Tuning a nanobody against a PpiC domain-containing protein

The target is a PpiC domain-containing protein from a Verrucomicrobiota bacterium.

Target sequence: MRQINAKRFITISPHMVEEYYQNHVRDFLQPDRVKLRMIYLAPESSPDVEATAKEVLSQVESGSDFSQLARKYSDYNRAGGGLFQDNNGWVERDGLKSELAEAAFQLRPGQASGIISLSTAQGAKAFYILQVEEVKKATVTPLSSIRDAIESTLVAAESEKVQKEWIDRLKRDAYIEKFL

Starting nanobody, numbered sequentially rather than by an antibody scheme: QVQLVESGGGSVQAGGSLRLSCAASGNTSGIFATGWFRQAPGKEREGVAALDWMDRDTYYADSVKGRFTVSLDNAKNTVYLQMNSLKPEDTALYYCAADNRLLDDGYLDEGRYDYWGQGTQVTVSA

The predicted pose of the binder on its target:
């Protein structure tokens, strides 16, 4: 019987999908995220920017609305009440400078930070006050929600493997015919 | 969403100057950095210059230090790249890019940036 080509039907079992998921769990991790508002006070925002930062913090601690304080004082997204950009304010830890991430990810929903002072490259001081509106804890995407995507990945990988085996066989058969 | 439009490219003789512009529109409150990148034919795209919008720090590749200057016009949401003492080696398609993350390094790395312009050609004749 000539070994021309035995086409295989690609079959991906539920066990193969589950094994893939377990072996690649890091790929399905959704990280911790916070919904963040920020009041940023640039070094030039007032004659005494540190005093301004203290005034803003005092009003935050007295229960004043953070977004309205941002609209009044912030050099960042004043019109949007300091809401952090993209994804409606949601940010991961690695989307922030280390000092800001450390402060933000310690806050409970509704809580504001103290004053965070960071030096610019020119040596001037800028000031940040943060508020976290919501927190989403890290989670692993459930297998049930991505089963079809995993199955498609496995089908694609098996298809590529089968195609390569078929091509290699054709090259071998073509070589033999040439020398016969 | 942020849209970036480059302009100011063209042809110039070696030793000449050009000024590129990167005008940002849309949700510009989400821009924390702008970078300029270039890609010569057959080469990988490389970072050239960058500016942090918050603290106004600037960053340059060694190959362009002293010749290129990046600046920001806050009122126009436009970043400029002033290119002086141009060399044939500066011939490339120049892109501006912007990021929406508040980071403190990686200014010349492609991976930092989420929004990209279509590019403007700079050609420097010997």
């Amino acid at each position: 019987m000539r070994q021309i080509n035995a086409k295989r039907f690609i079959t991906i079992s539920p066990h193969m999908v589950e094994e893939y998921y377990q072996n690649h769990v890091r790929d399905f991790l959704q990280p911790d995220r916070v919904k963040l508002r920020m009041i940023y006070l640039a070094p030039e925002s007032s004659p005494d920017v540190e005093a301004t930062a203290k005034e803003v913090l005092s009003q935050v601690e007295s229960g004043s609305d953070f977004s309205q304080l941002a609209r009044k004082y912030s050099d960042y997204n004043r019109a949007g009440g300091g809401l952090f950009q993209d994804n409606n304010g949601w940010v991961e830890r690695d989307g922030l400078k280390s000092e800001l991430a450390e402060a933000a990810f310690q806050l409970r929903p509704g809580q504001a930070s103290g004053i965070i002072s960071l030096s610019t490259a020119q040596g001037a001081k800028a000031f940040y006050i943060l508020q976290v509106e919501e927190v989403k804890k890290a989670t692993v995407t459930p297998l049930s929600s991505i089963r079809d995507a995993i199955e498609s990945t496995l089908v694609a990988a098996e298809s590529e493997k089968v195609q390569k085996e078929w091509i290699d066989r054709l090259k071998r058969d073509a070589y033999i015919e040439k020398f016969l | 969403q942020v849209q970036l439009v480059e302009s100011g490219g063209g042809s110039v003789q070696a030793g000449g100057s050009l000024r590129l512009s990167c005008a940002a529109s849309g949700n510009t409150s989400g821009i924390f950095a702008t970078g300029w990148f270039r890609q010569a034919p057959g080469k990988e795209r490389e970072g050239v210059a960058a500016l942090d919008w918050m603290d106004r720090d600037t960053y340059y590749a060694d190959s362009v230090k002293g010749r290129f200057t990046v600046s920001l016009d806050n009122a126009k949401n436009t970043v400029y790249l002033q290119m002086n003492s141009l060399k044939p080696e500066d011939t490339a398609l120049y892109y501006c890019a912007a990021d929406n993350r508040l980071l403190d390094d990686g200014y010349l790395d492609e991976g930092r940036y989420d929004y990209w312009g279509q590019g403007t050609q700079v050609t420097v004749s010997a």

Every structure and outcome here is a computer prediction, not a laboratory measurement.

Q: The binder's Phe32, in CDR1, rests against the target's Tyr76 and Phe84, while its Asp57, in CDR2, hydrogen-bonds to the backbone of target Ala121. What happens on changing phenylalanine 32 to tryptophan and aspartate 57 to leucine?

A: Predicted binding is greatly reduced, and no reliable complex emerges. Tryptophan may crowd the aromatic contact, and leucine's side chain cannot hydrogen-bond. The starting design remains the baseline, which changes only when a round improves on it.

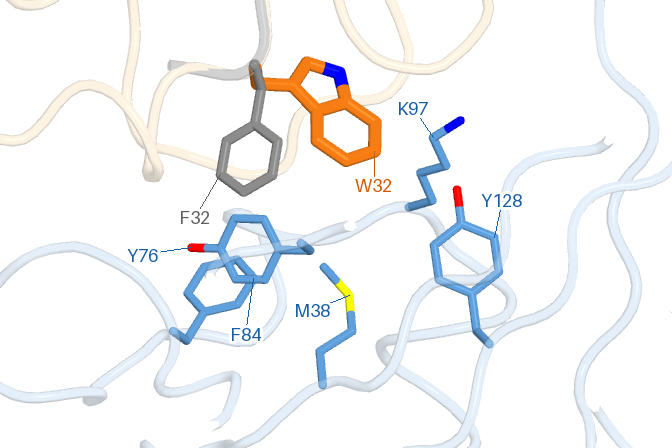
Phenylalanine 32 to tryptophan, overlaid on the baseline pose, with the old side chain gray, the new one orange and target residues including Tyr76 and Phe84 blue. Throughout, dashed lines are the polar contacts of just the one model drawn; a bond that most other predictions lack is treated as absent in the text.

Q: The binder's Gly30 only grazes target Gln85. What about glycine 30 to asparagine, with the neighboring aromatic contact changed by phenylalanine 32 to proline?

A: The variant is predicted to bind far more weakly, with no trustworthy placement. Proline removes the aromatic ring and constrains the backbone, which may disturb CDR1.

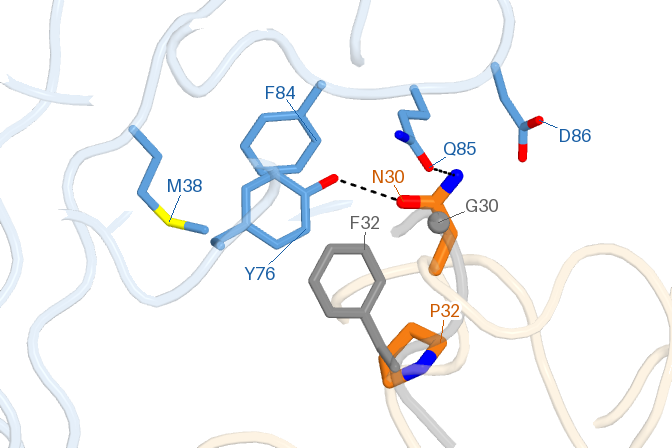
Glycine 30 to asparagine and phenylalanine 32 to proline, near target Tyr76, Phe84 and Gln85.

Q: Like Gly30, the binder's Asn27 lies by target Gln85. How do asparagine 27 to methionine and glycine 30 to methionine fare?

A: Predicted binding drops sharply, leaving the pose uncertain. Two long nonpolar side chains probably suit this polar target loop poorly.

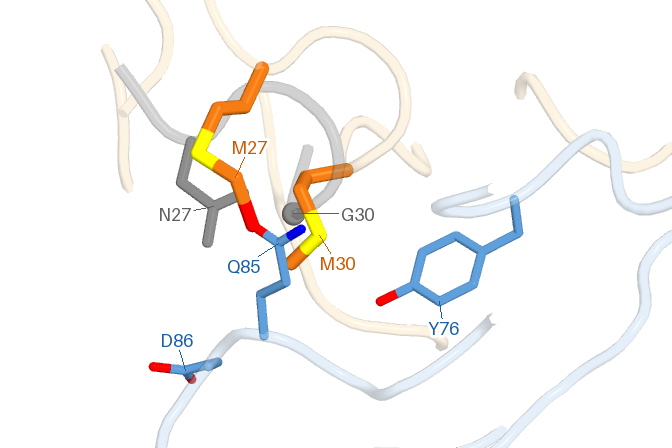
Asparagine 27 and glycine 30, each to methionine, near target Gln85 and Asp86.

Q: In CDR3, the binder's Leu103 contacts target Gly95 and Leu96. Suppose we change leucine 103 to phenylalanine and, facing target Tyr76 and Phe84, phenylalanine 32 to glutamine?

A: Much weaker binding is predicted, without a dependable structure. Glutamine gives up ring-to-ring packing, and phenylalanine may be too bulky at 103.

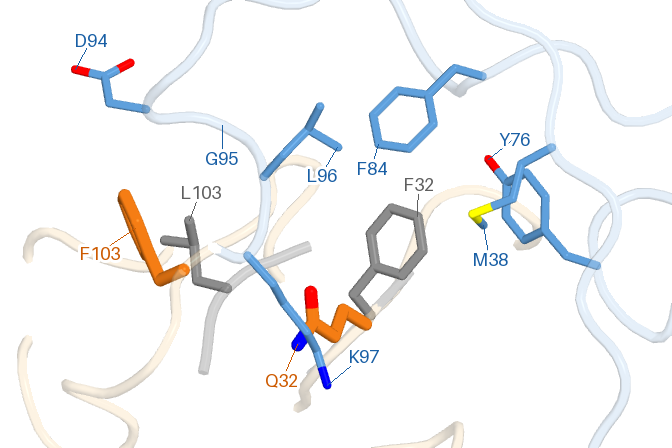
Leucine 103 to phenylalanine and phenylalanine 32 to glutamine, overlaid on the baseline pose near target Tyr76, Phe84, Gly95 and Leu96.

Q: The binder's Asn100 hydrogen-bonds to target Asp86. What follows from asparagine 100 to isoleucine, plus phenylalanine 32 to histidine at the aromatic contact?

A: Predicted binding is strongly reduced, and the model cannot settle on a pose. Isoleucine's side chain offers no hydrogen bond, while histidine is smaller and more polar than phenylalanine. Either could be responsible.

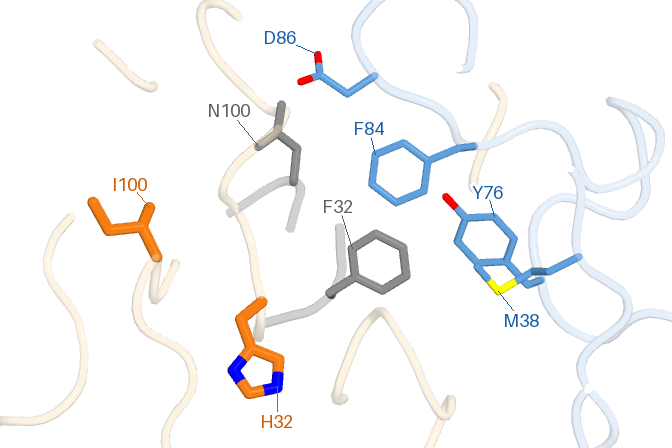
Phenylalanine 32 to histidine and asparagine 100 to isoleucine, near target Tyr76, Phe84 and Asp86.

Q: The binder's Leu102 nestles among target Met38, Leu96, Lys97 and Leu100, making backbone hydrogen bonds with Gly95 and Lys97. What about leucine 102 to phenylalanine, with aspartate 57 to glutamine beside target Ala121?

A: This pair is predicted to bind much more weakly, and its placement is unreliable. A rigid ring may fit leucine's pocket badly, and glutamine may overshoot aspartate's hydrogen bond.

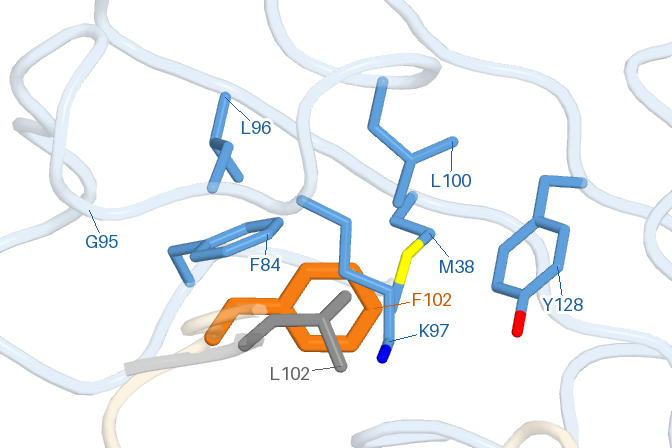
Leucine 102 to phenylalanine, among target Met38, Leu96, Lys97 and Leu100.

Q: The binder's Met54, in CDR2, lies against target Tyr40 and hydrogen-bonds to it through the backbone. Its Glu110, in CDR3, has no stable target contact. What do methionine 54 to leucine and glutamate 110 to leucine do?

A: Predicted binding is greatly improved, making this the baseline. Leu54 loses the hydrogen bond but touches both target Tyr40 and Tyr76, while binder Asp55 leaves target Thr120. A branched hydrophobic side chain plausibly fits well between the rings, though Leu110, still without steady contact, could contribute indirectly.

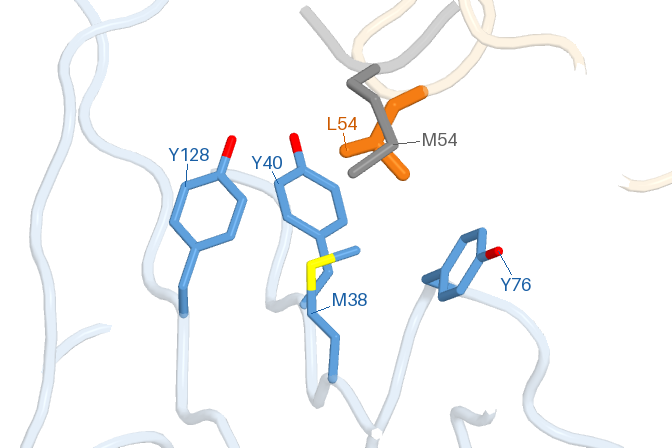
Methionine 54 to leucine, beside target Tyr40 and Tyr76.

Q: The binder's Ser29 now hydrogen-bonds to the backbone of target Gln85, and its Leu103 touches target Gly95 and Leu96. What comes of serine 29 to arginine and leucine 103 to serine?

A: Predicted binding is essentially unchanged, so the baseline stays. Arg29 forms a salt bridge with target Asp86 and hydrogen bonds with Tyr76 and Asn77. However, binder Asn27 and Asn100 lose their hydrogen bonds to Asp86, and Ser103 retains only a backbone hydrogen bond to target Lys97. Gains and losses may cancel.

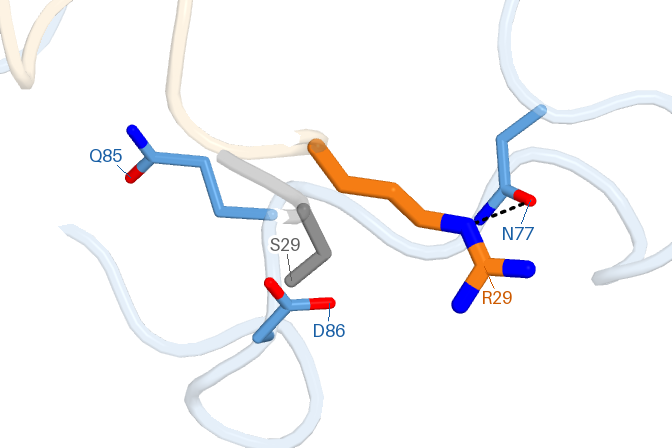
Serine 29 to arginine, near target Asn77, Gln85 and Asp86.

Q: The binder's Asp104 touches target Lys97 but also sits near the like-charged Glu99. What about aspartate 104 to threonine, with leucine 54 to tyrosine at the target's two tyrosines?

A: Predicted binding falls steeply, with no credible pose. Tyrosine may be oversized, and aspartate's attraction to Lys97 may outweigh its repulsion from Glu99.

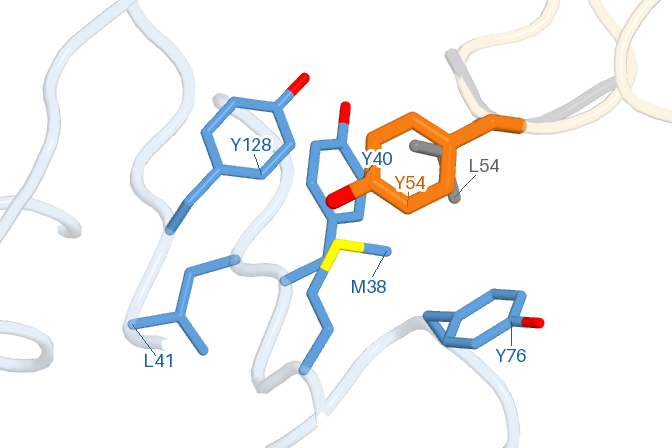
Leucine 54 to tyrosine, overlaid on the baseline pose near target Tyr40 and Tyr76.

Q: Binder Leu54 contacts target Tyr40 and Tyr76, and binder Leu102 now contacts target Met38, Phe84, Lys97 and Leu100. How do leucine 54 to phenylalanine and leucine 102 to tryptophan fare?

A: The design is predicted to bind far more weakly. Both rings gain contacts, including target Tyr128, but binder Phe32 loses target Tyr76, and binder Asn100 loses its hydrogen bond to target Asp86. The added bulk seems to displace neighboring interactions.

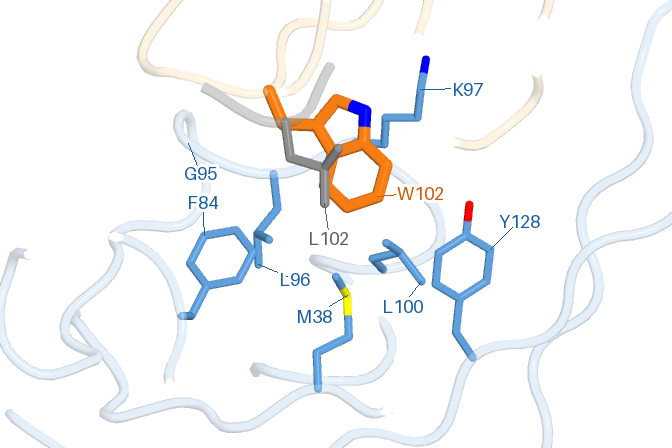
Leucine 102 to tryptophan, among target Met38, Phe84, Leu100 and Tyr128.

Q: Binder Ser29 hydrogen-bonds to target Gln85, and binder Gly30 brushes Gln85 and Asp86. What about serine 29 to lysine and glycine 30 to serine?

A: Predicted binding is improved, and this becomes the baseline. Lys29 leans on Gln85, Ser30 meets Asp86, and binder Asn27 moves its hydrogen bond from Asp86 to the Gln85 backbone. The two polar loops may fit more closely, though neither substitution can be credited alone.

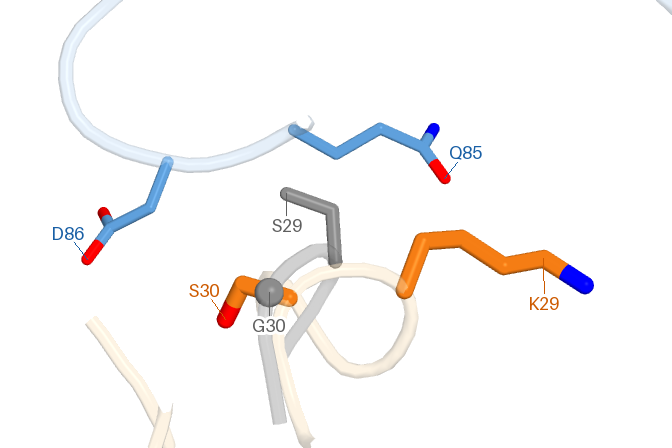
Serine 29 to lysine and glycine 30 to serine, beside target Gln85 and Asp86.

Q: The binder's Arg101 rests on target Gly95, and its Asp104 on target Lys97. What happens with arginine 101 to alanine and aspartate 104 to histidine?

A: Predicted binding is heavily reduced, and the arrangement is uncertain. Alanine probably gives up the Gly95 contact, and histidine removes the negative charge beside Lys97.

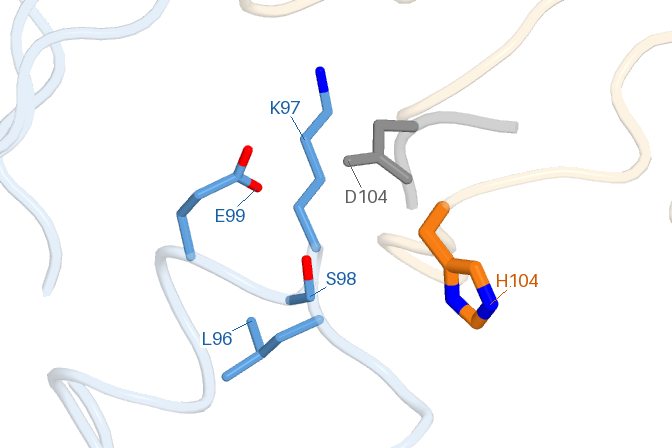
Aspartate 104 to histidine, near target Lys97 and Glu99.

Q: What if aspartate 104 to glutamate keeps that charge beside target Lys97, while leucine 54 to phenylalanine alters the contact with target Tyr40 and Tyr76?

A: Far weaker binding is predicted, with no convincing complex. Rings at 54 have accompanied losses before, and the longer glutamate might approach target Glu99 too closely.

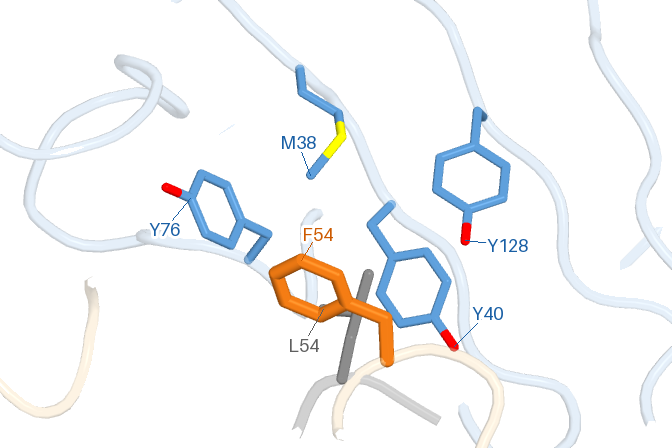
Leucine 54 to phenylalanine, near target Met38, Tyr40, Tyr76 and Tyr128.

Q: Binder Phe32 still touches target Tyr76 and Phe84, and binder Asn100 hydrogen-bonds to target Asp86. What about phenylalanine 32 to histidine with asparagine 100 to threonine?

A: Predicted binding declines sharply, without a reliable pose. Threonine can hydrogen-bond but may not reach Asp86, or histidine alone may explain both rounds containing it.

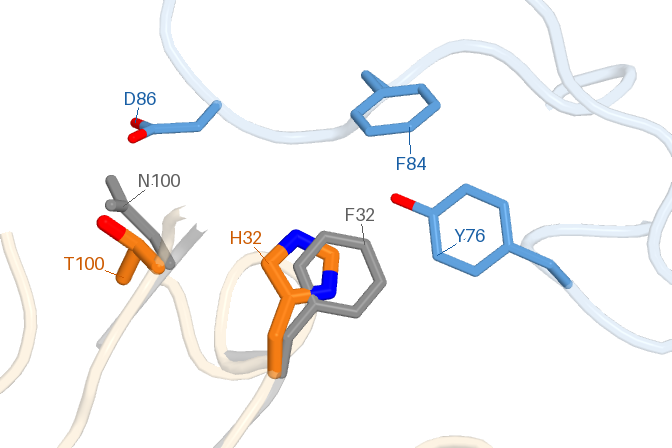
Phenylalanine 32 to histidine and asparagine 100 to threonine, overlaid on the baseline pose near target Tyr76, Phe84 and Asp86.

Q: Binder Asn27 hydrogen-bonds to the target's Gln85 backbone, and binder Leu102 fills the pocket by target Met38. How do asparagine 27 to serine and leucine 102 to lysine fare?

A: The variant is predicted to bind much more weakly, and its position is unresolved. Burying a charge in a largely hydrophobic pocket is probably costly, and serine may fall short of Gln85.

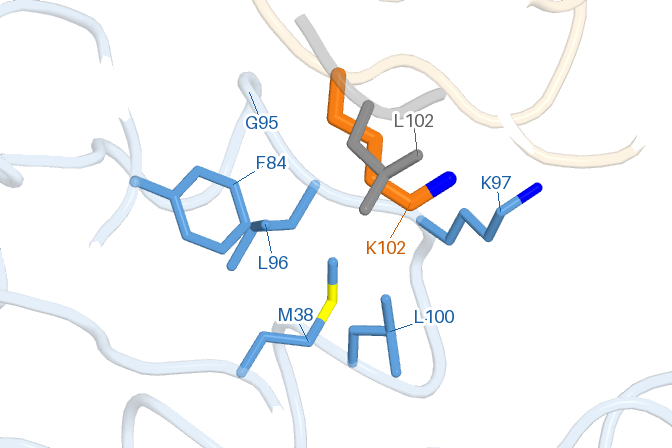
Leucine 102 to lysine, overlaid on the baseline pose among target Met38, Phe84, Lys97 and Leu100.

Q: Binder Ser30 touches target Asp86, and binder Asp104 sits by target Lys97 and Glu99. What follows from serine 30 to threonine and aspartate 104 to arginine?

A: Predicted binding is greatly reduced, with no dependable placement. Arginine could attract Glu99 but would repel Lys97, and threonine's extra methyl may crowd CDR1.

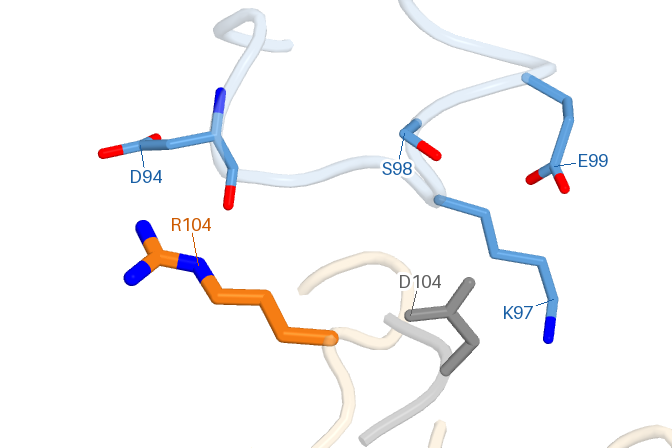
Aspartate 104 to arginine, overlaid on the baseline pose near target Lys97 and Glu99.

Q: Binder Lys29 leans on target Gln85, while binder Tyr107, in CDR3, has no lasting target contact. What about lysine 29 to glycine and tyrosine 107 to tryptophan?

A: The design is predicted to bind more tightly and becomes the baseline. Gly29 hydrogen-bonds to Gln85 through its backbone, and binder Asp55 gains a hydrogen bond to target Tyr40 and a salt bridge with Lys97. Trp107 makes no steady contact. The loops may settle differently, but the contacts do not show which substitution is responsible.

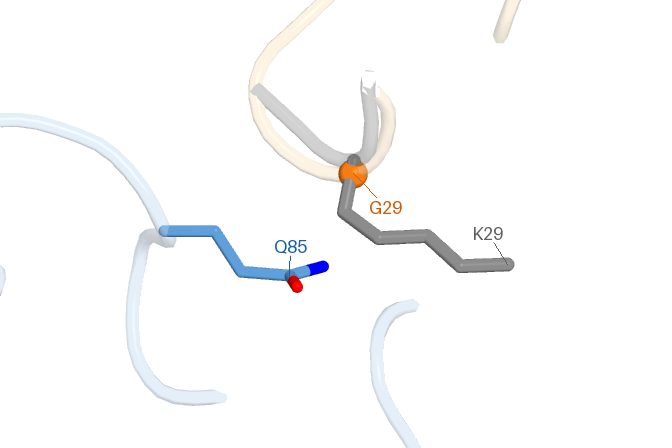
Lysine 29 to glycine, beside target Gln85.

That baseline is the best design overall, with a confidently modelled interface and predicted binding far stronger than at the start. It carries Gly29, Ser30, Leu54, Trp107 and Leu110.

Final sequence: QVQLVESGGGSVQAGGSLRLSCAASGNTGSIFATGWFRQAPGKEREGVAALDWLDRDTYYADSVKGRFTVSLDNAKNTVYLQMNSLKPEDTALYYCAADNRLLDDGWLDLGRYDYWGQGTQVTVSA

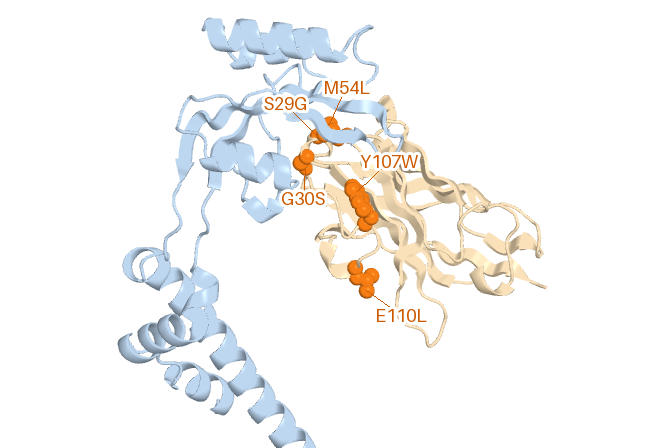
The final complex, with the target pale blue, the binder pale orange and side chains that differ from the start as orange spheres.

The predictions favor closely fitted hydrophobic side chains on the binder: Phe32 against target Tyr76 and Phe84, Leu54 against Tyr40 and Tyr76, and Leu102 in the pocket by Met38, with its backbone bonded to Gly95 and Lys97.

Around these, they favor short polar side chains. Binder Asn27, Ser30 and Asn100 meet the target's Gln85 and Asp86 loop, Asp55 and Asp104 flank target Lys97, and Asp57 holds the target's Ala121 backbone. Binder position 29 accepts varied residues.

They disfavor rings at 54 or 102, a charge at 102, long nonpolar side chains at 27 and 30, and the replacements tried for Phe32 and Asp104. Because every round paired two substitutions, these preferences remain inferences.